# A nanobody against a bacterial thioredoxin-like protein

## The starting design

The starting design was a nanobody (VHH) directed at a bacterial protein containing a thioredoxin-like fold domain. All structures and binding effects described here were computed, and none was measured.

Target sequence: MKIEVLGPGCKRCDQLYDNVKSAILGDEGATGIHLEKINDIHYFAKMGVFMTPGLIINGKTVSAGKVLSVEEIKAKIKENL

Starting nanobody: QVQLQESGGGLVQAGGSLRLSCAASGRIYSDYYMGWFRQAPGTEREFVAAIRVGDGSTYYADSVKGRFTISIDKAKNTVYLQMNSLKPEDTAVYYCAALEFYSPDRMYTYWGQGTQVTVSS

This is the structural model for those sequences.
Amino acid sequence: MKIEVLGPGCKRCDQLYDNVKSAILGDEGATGIHLEKINDIHYFAKMGVFMTPGLIINGKTVSAGKVLSVEEIKAKIKENL
Amino acid sequence: QVQLQESGGGLVQAGGSLRLSCAASGRIYSDYYMGWFRQAPGTEREFVAAIRVGDGSTYYADSVKGRFTISIDKAKNTVYLQMNSLKPEDTAVYYCAALEFYSPDRMYTYWGQGTQVTVSS
Repeated sequence: MKIEVLGPGCKRCDQLYDNVKSAILGDEGATGIHLEKINDIHYFAKMGVFMTPGLIINGKTVSAGKVLSVEEIKAKIKENL
Repeated sequence: QVQLQESGGGLVQAGGSLRLSCAASGRIYSDYYMGWFRQAPGTEREFVAAIRVGDGSTYYADSVKGRFTISIDKAKNTVYLQMNSLKPEDTAVYYCAALEFYSPDRMYTYWGQGTQVTVSS
């Protein structure tokens, strides 16, 4: 599973990244998750992320413009298994 | 500062075609992206298509690839969405958007008011 956090380096983007790390931590099904932080506005546009932060799971944009909670991220991960 | 106005929405039968227009007022620079999004009742706003103003590079959501075409007429400051082979699941309010950026901390998104597209079965 590949998870990408899209953001230009803002506080909200960092908070989402930390929340994703927390959602993965302690989840036994989380082994083999590749987490990446992306700051490339051309990639944001390509992925339809016109408002940051963005969250992409396995090449699909699952959220934009929101700082999802740890529980919301766990739910998004389960939905994209 | 950019203002966006959509037009061309309406009722169409499944399998039909419709062309949406988005007239932009104000300055549109080559490094801007223009795009289309849609939102059906009870759902989140969904990306449809984007075009880079300067080089015409296009990107599409998988659900519309091969059926929808985004284009731009720079002389008219107008972005189009040609929608072919329409399906009932394409029913939504369609929004035009412009992504302006100067730096990572100076990114702005402008939205239009939306135009309704209804695809009857």

Numbering runs sequentially along each chain and follows no antibody scheme.

The nanobody gathered Phe37, Ala50, Ala97, Leu99 and Thr109 around Phe50, on a target loop, and Thr109 also hydrogen-bonded to that residue's backbone. Along the adjoining target helix, the nanobody's Tyr33 hydrogen-bonded to His42, its Tyr59 lay against Lys46, and its Phe101 and Met107 met Ile41. Framework Glu44 formed a salt bridge with target Lys66.

Each variant was built on the best design so far, called the reference, and compared with it. Mutated positions always belong to the nanobody.

## CDR3 and the target's Phe50 loop

The first variant had tyrosine in place of Gly35, glycine in place of Phe101 and leucine in place of Thr109. It was a much poorer predicted binder, with no reliable pose. Leucine lacks the hydroxyl with which threonine can bond to target Phe50's backbone, and glycine has no side chain to cover target Ile41. Either loss may have mattered.

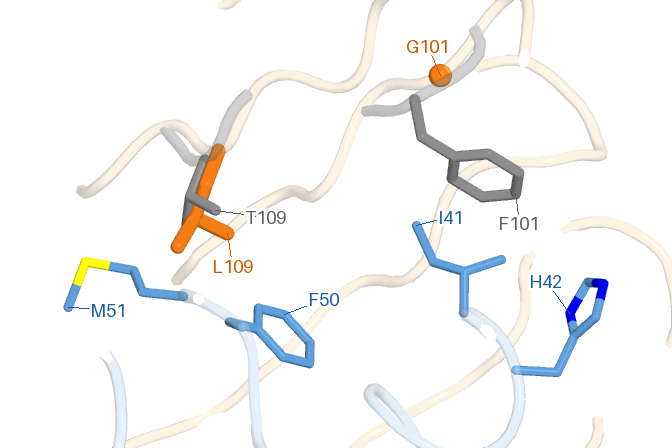
Leucine for Thr109 and glycine for Phe101, overlaid on the reference pose near target Ile41 and Phe50, with old side chains gray, new ones orange and target residues blue. In every panel, a dashed line is a polar contact in that particular model; the description keeps to bonds found in a majority of the models.

Histidine in place of Arg52, glutamine in place of Tyr59, methionine in place of Phe101 and valine in place of Thr109 gave a far poorer predicted binder. No convincing complex emerged. Valine keeps threonine's shape without its hydroxyl, but the rings that had met target Lys46 and Ile41 were also gone, so the causes could not be separated.

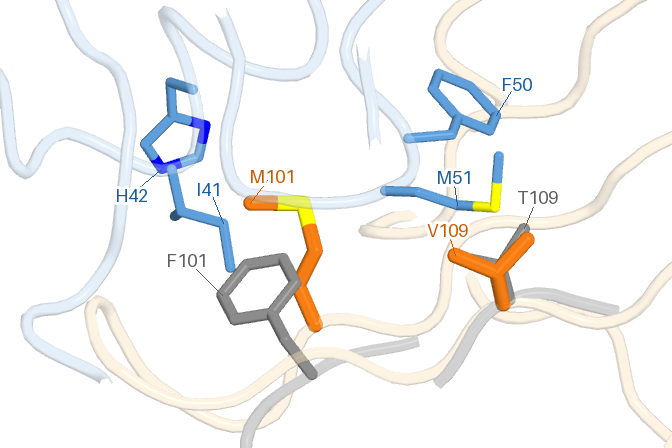
Methionine for Phe101 and valine for Thr109, with target Ile41, His42, Phe50 and Met51.

With lysine in place of Arg52, isoleucine in place of Leu99 and aspartate in place of Thr109, the nanobody was again a much poorer predicted binder. Its placement was uncertain. Both Leu99 and Thr109 had touched target Phe50, and a charged aspartate plausibly suited that nonpolar setting badly.

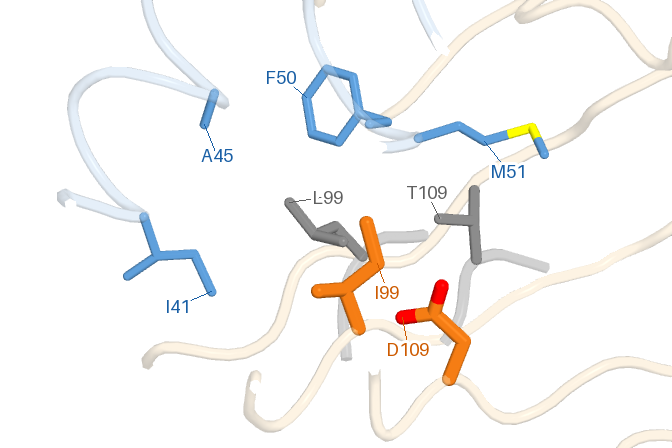
Isoleucine for Leu99 and aspartate for Thr109, with target Ile41, Ala45, Phe50 and Met51.

## Where the helix meets the loop

Isoleucine in place of Tyr33, isoleucine in place of Arg52 and methionine in place of Leu99 made a better predicted binder, which became the reference. The pose shifted. Ile33 gave up tyrosine's hydrogen bond to target His42 and settled against target Ile41, Phe44, Ala45 and Phe50. Where arginine had only grazed target His42, Ile52 packed against it and target Ile41 and Ala45. Met99 reached target Phe44 as well as Phe50.

The nanobody's Asp55 now hydrogen-bonded to target His42, while the salt bridge to target Lys66 disappeared. Better nonpolar coverage of the helix probably outweighed the losses, though no single mutation could be credited.

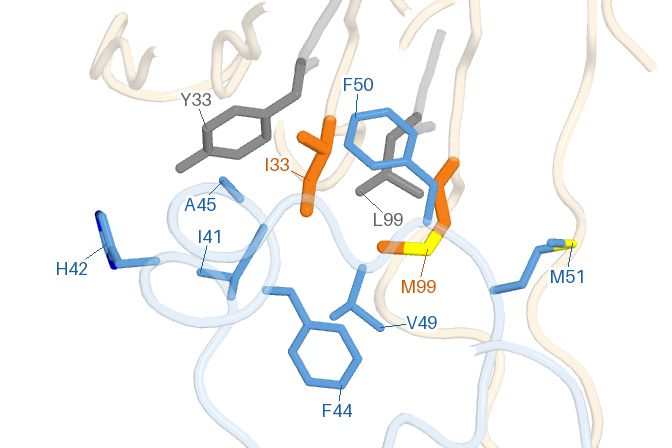
Isoleucine for Tyr33 and methionine for Leu99, with target Ile41, His42, Phe44, Ala45 and Phe50.

A variant carrying methionine in place of Tyr59, tyrosine in place of Phe101 and leucine in place of Thr109 was a far poorer predicted binder. It lacked a dependable pose. Tyr59 had spanned target His42, Ala45 and Lys46, and Thr109 had held the target loop's backbone, so two likely supports were removed together.

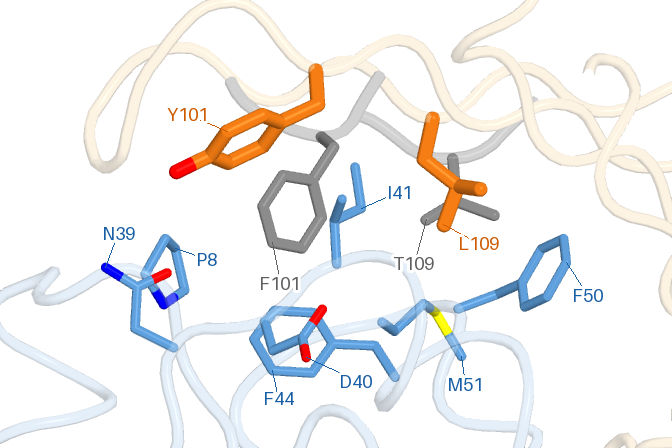
Tyrosine for Phe101 and leucine for Thr109, with target Asn39, Asp40, Ile41, Phe50 and Met51.

Threonine in place of Ser57, phenylalanine in place of Met99 and glutamate in place of Thr109 also produced a much poorer predicted binder. Its position on the target was unresolved. A rigid ring may have fitted less easily than methionine against target Phe44 and Phe50, and glutamate brought a charge to a position beside target Met51.

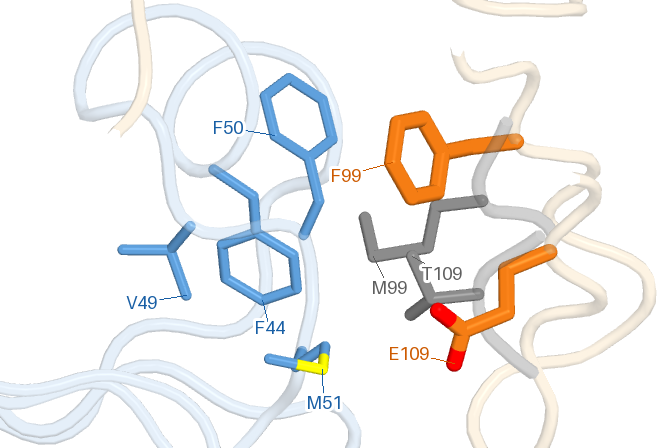
Phenylalanine for Met99 and glutamate for Thr109, with target Phe44, Val49, Phe50 and Met51.

The next variant combined leucine in place of Ile28, valine in place of Ala97, arginine in place of Glu100 and leucine in place of Phe101. It was a better predicted binder and took over as the reference. Val97 kept the contact with target Phe50 using a larger side chain, and framework Phe47 joined it there. Phe101 had lain against target Asn39, Asp40, Ile41 and Phe44, whereas Leu101 met target Pro8, as did the nanobody's Pro104. Positions 28 and 100 made no lasting target contact. Snugger packing around target Phe50 and Pro8 may explain the gain.

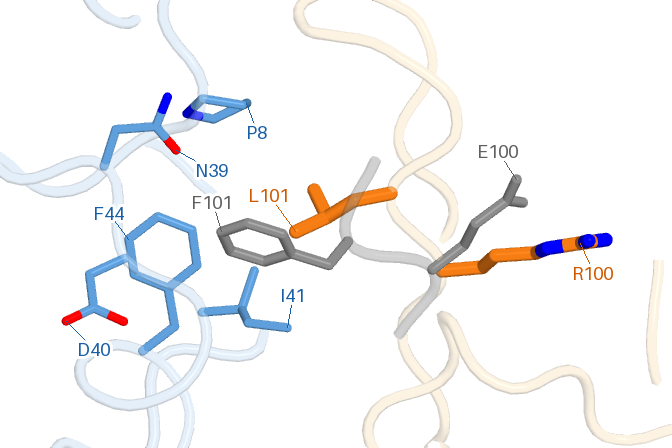
Leucine for Phe101 and arginine for Glu100, with target Pro8, Asn39, Asp40, Ile41 and Phe44.

Leucine in place of Ile52, alanine in place of Val97, leucine in place of Met99 and tyrosine in place of Asp105 yielded a poorer predicted binder. Leu52 lost target Ala45, Leu99 exchanged target Phe44 for Ile41, and the smaller Ala97 still touched target Phe50. Asp105 had rested on target Cys10 and hydrogen-bonded to the backbone of target Lys11, but tyrosine only brushed target Pro8. Asp55 also lost its bond to target His42, so weaker polar anchoring may have contributed.

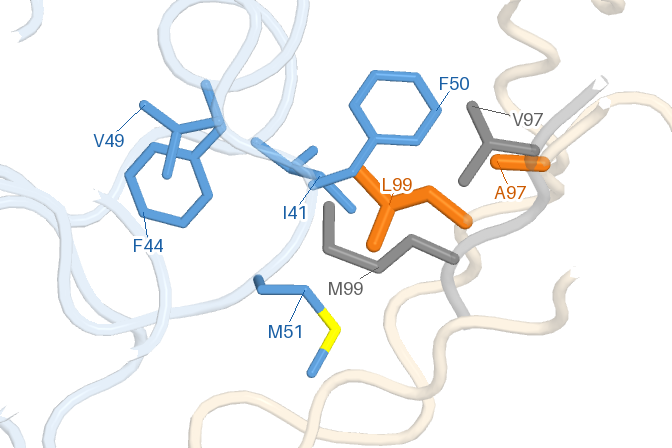
Leucine for Met99 and alanine for Val97, with target Ile41, Phe44, Val49, Phe50 and Met51.

## CDR2 and the helix face

Methionine in place of Ala50, leucine in place of Ile52, threonine in place of Ser57 and arginine in place of Tyr59 left a much poorer predicted binder. No trustworthy pose was found. Ala50 had sat against target Ala45 and Phe50, perhaps with little spare room, and arginine put a positive charge where tyrosine had met target Lys46.

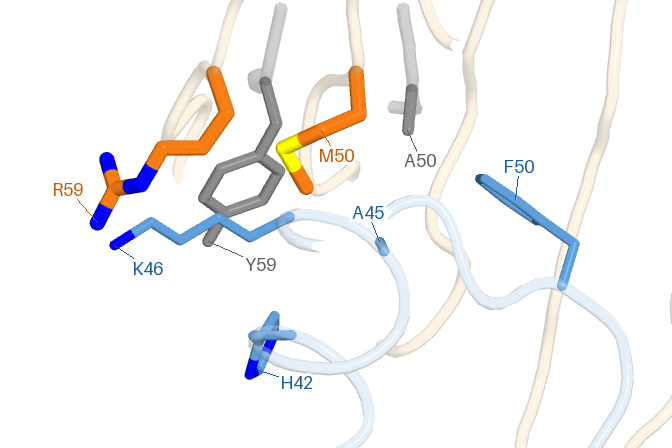
Arginine for Tyr59 and methionine for Ala50, with target His42, Ala45, Lys46 and Phe50.

Another variant had leucine in place of Ile33, leucine in place of Tyr59, threonine in place of Val97 and leucine in place of Pro104. This was a far poorer predicted binder that could not be placed reliably. Leucine offers the target helix less flat surface than tyrosine, and threonine introduced a hydroxyl at a position facing target Phe50. Either could have hurt.

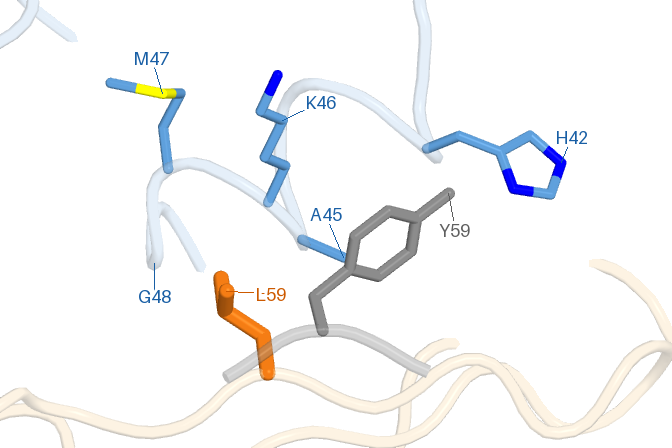
Leucine for Tyr59, with target His42, Ala45, Lys46, Met47 and Gly48.

With phenylalanine in place of Gly35, glutamate in place of Asp55 and proline in place of Asp105, the design was a poorer predicted binder. Glycine had hardly reached target Phe50, while the new ring contacted it along with target Ala45 and Gly48. However, the nanobody's Ile33, Phe47 and Ala50 all lost that phenylalanine, suggesting that the ring displaced existing packing. Glu55 preserved the bond to target His42, but Pro105 dropped the contacts with target Cys10 and Lys11.

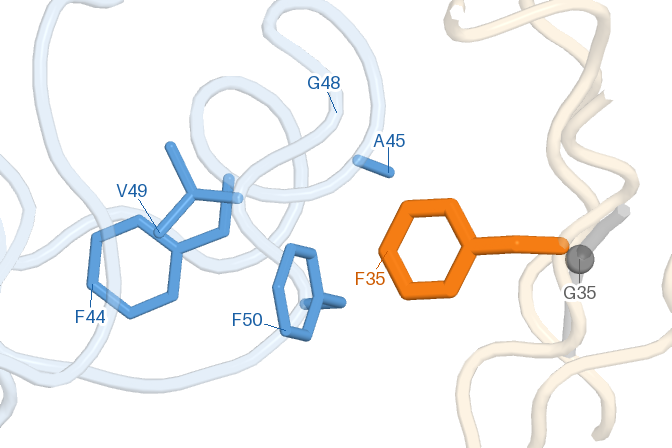
Phenylalanine for Gly35, with target Phe44, Ala45, Gly48, Val49 and Phe50.

Tyrosine in place of Ile33, arginine in place of Ile52, alanine in place of Val97 and arginine in place of Met99 resulted in a much poorer predicted binder. Its binding mode was unclear. The first three mutations restored starting residues, while Arg99 put a charge where methionine had met target Phe44 and Phe50, probably a costly place to bury one.

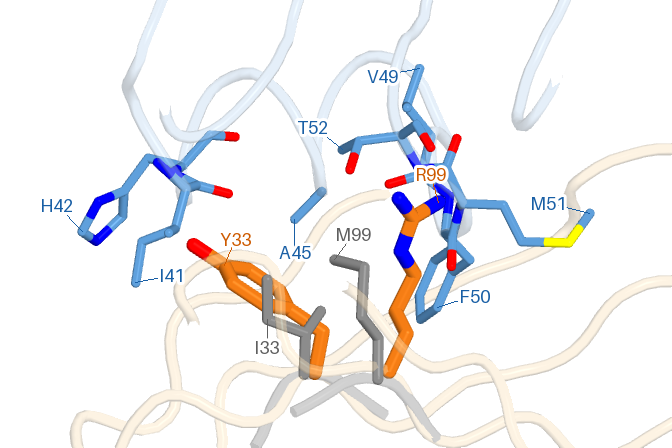
Arginine for Met99 and tyrosine for Ile33, overlaid on the reference pose near target Ile41, His42, Ala45 and Phe50.

Tyrosine in place of Asp55, phenylalanine in place of Tyr59 and serine in place of Pro104 gave a comparable predicted binder, and the reference stayed. Tyr55 packed against target His42 without the hydrogen bond. Phe59 lost that histidine but kept target Ala45 and Lys46, and Ser104 traded target Pro8 for a backbone hydrogen bond to target Asn39. Tyr59's hydroxyl thus seemed dispensable, at least in this combination.

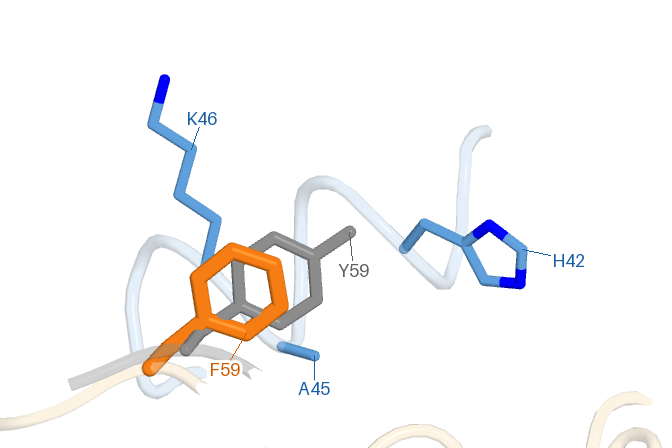
Phenylalanine for Tyr59, with target His42, Ala45 and Lys46.

A variant with tryptophan in place of Met34, tryptophan in place of Ala50, glutamine in place of Tyr59 and phenylalanine in place of Pro104 was a far poorer predicted binder. It had no well-defined pose. Tryptophan may have overfilled alanine's space beside target Ala45 and Phe50, and glutamine removed the ring lying on the target helix.

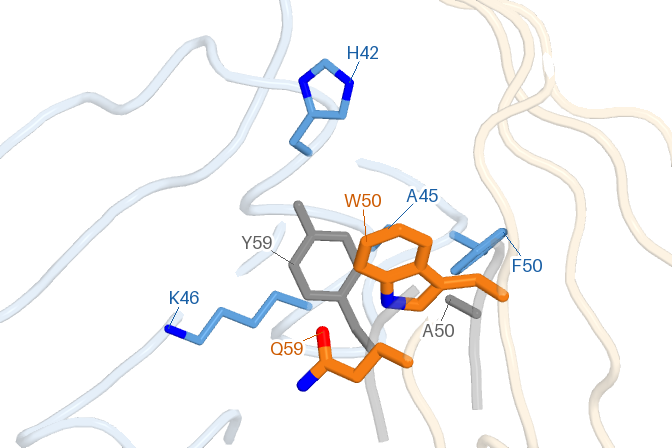
Tryptophan for Ala50 and glutamine for Tyr59, with target His42, Ala45, Lys46 and Phe50.

Threonine in place of Asp55, isoleucine in place of Tyr59 and leucine in place of Pro104 likewise made a much poorer predicted binder. Thr55 and Ile59 both let go of target His42, although Ile59 retained target Ala45 and Lys46. Leu104 only skimmed target Pro8 and Asn39. Compared with the variant carrying Phe59, this hinted that a ring mattered more than hydrophobicity alone, though the accompanying mutations differed.

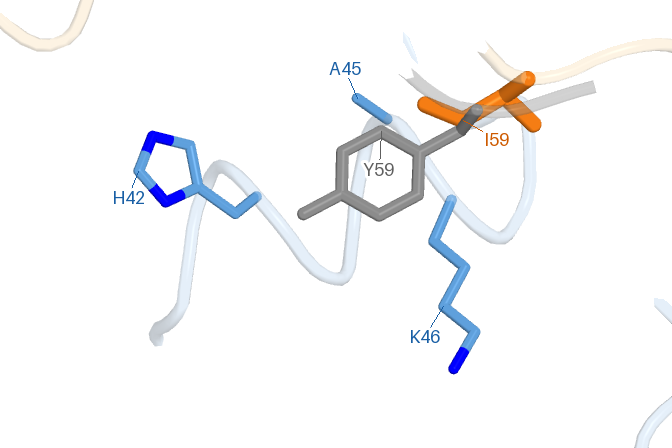
Isoleucine for Tyr59, with target His42, Ala45 and Lys46.

Tryptophan in place of each of Gly35, Tyr59 and Val97 gave a far poorer predicted binder. Trp59 and Trp97 kept their predecessors' partners. Trp35 hydrogen-bonded to target Ala45's backbone and lay against target Gly48, Val49 and Phe50. Yet the nanobody's Ile33 and Ala50 lost target Phe50, as they had with Phe35, so crowding probably outweighed the added contact.

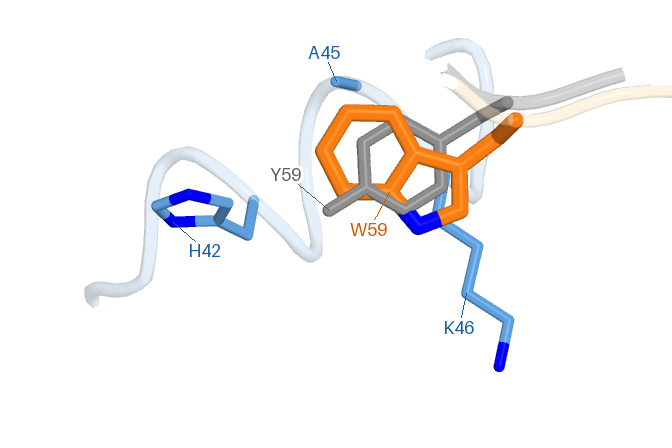
Tryptophan for Tyr59, with target His42, Ala45 and Lys46.

With valine in place of Ile52, glycine in place of Asp55 and phenylalanine in place of Val97, the result was a much poorer predicted binder. The pose was too uncertain to read. The first two mutations trimmed side chains that had held target His42, while the third may have crowded target Phe50.

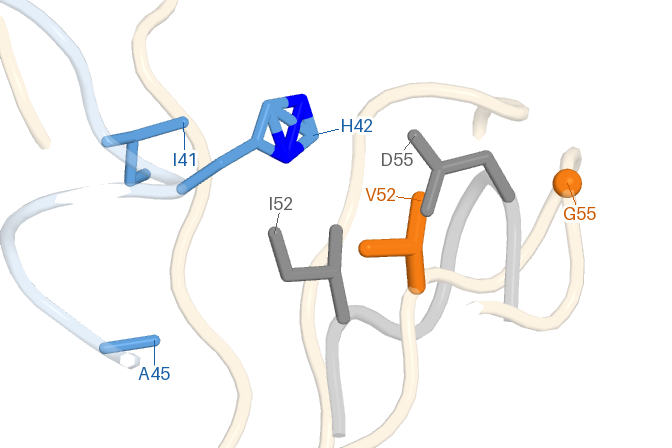
Valine for Ile52 and glycine for Asp55, with target Ile41, His42 and Ala45.

## The rim and the helix face

Aspartate in place of Tyr32, isoleucine in place of Tyr102 and aspartate in place of Arg106 produced a better predicted binder, which became the reference. None of these positions held a persistent target contact before or after. Nearby, Asp31 gained contact with target Ile41, and Ile33 regained target Ala45. Altered loop shape or a more negative charge may have helped, but the contacts did not settle the cause.

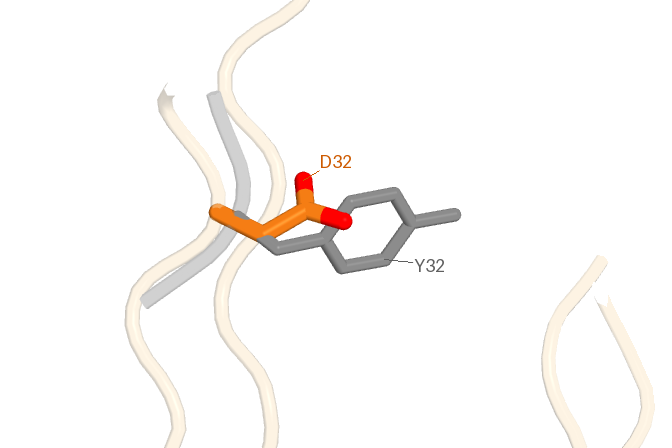
Aspartate for Tyr32, with no target residue close enough to be drawn.

Arginine in place of Gly35, arginine in place of Tyr59 and phenylalanine in place of Leu101 led to a far poorer predicted binder. No credible pose remained. The arginines put long, charged side chains at positions facing target Phe50 and Lys46, plausibly adding crowding and repulsion, while Phe101 replaced the leucine that had met target Pro8.

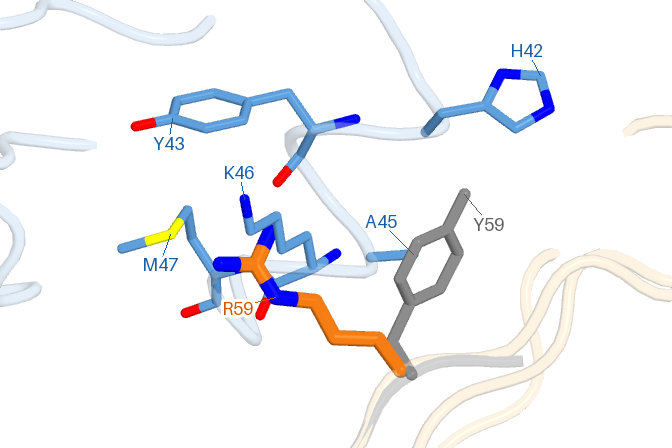
Arginine for Tyr59, overlaid on the reference pose near target His42, Tyr43, Ala45, Lys46 and Met47.

## The final design

The best design overall was the variant that introduced Asp32, Ile102 and Asp106. It inherited Ile33, Ile52 and Met99, followed by Leu28, Val97, Arg100 and Leu101. It was a far better predicted binder than the starting nanobody, with a confidently modelled interface.

Final nanobody: QVQLQESGGGLVQAGGSLRLSCAASGRLYSDDIMGWFRQAPGTEREFVAAIIVGDGSTYYADSVKGRFTISIDKAKNTVYLQMNSLKPEDTAVYYCVAMRLISPDDMYTYWGQGTQVTVSS

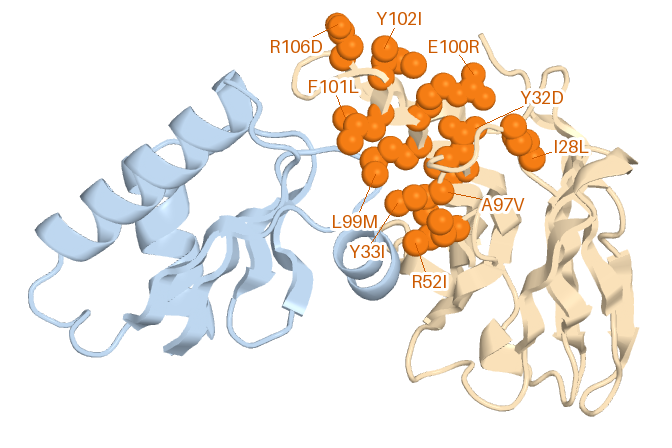
The final complex, with the target pale blue, the nanobody pale orange and side chains that differ from the start as orange spheres.

## What the target wants from a binder

The predictions favored moderately sized nonpolar side chains over target Phe50 and the adjoining helix. The nanobody's Ile33, Ile52, Val97 and Met99 supplied them, supported by Ala50 and framework Phe37 and Phe47. Its Leu101 and Pro104 covered target Pro8. Because mutations came in groups, individual preferences remained inferences.

At the edges, the predictions favored Thr109 bonding to target Phe50's backbone, Asp105 bonding to target Lys11's backbone, and a side chain at position 55 able to reach target His42. Position 59 appeared to need tyrosine or phenylalanine against target Ala45 and Lys46.

The mutations to avoid, on these predictions, were bulky replacements for Gly35 or Ala50, aromatic rings at 97 or 99, charges facing target Phe50, non-aromatic residues at 59, and the loss of Thr109. Extra contact with the target did not pay when it came at the expense of the packing already around its Phe50.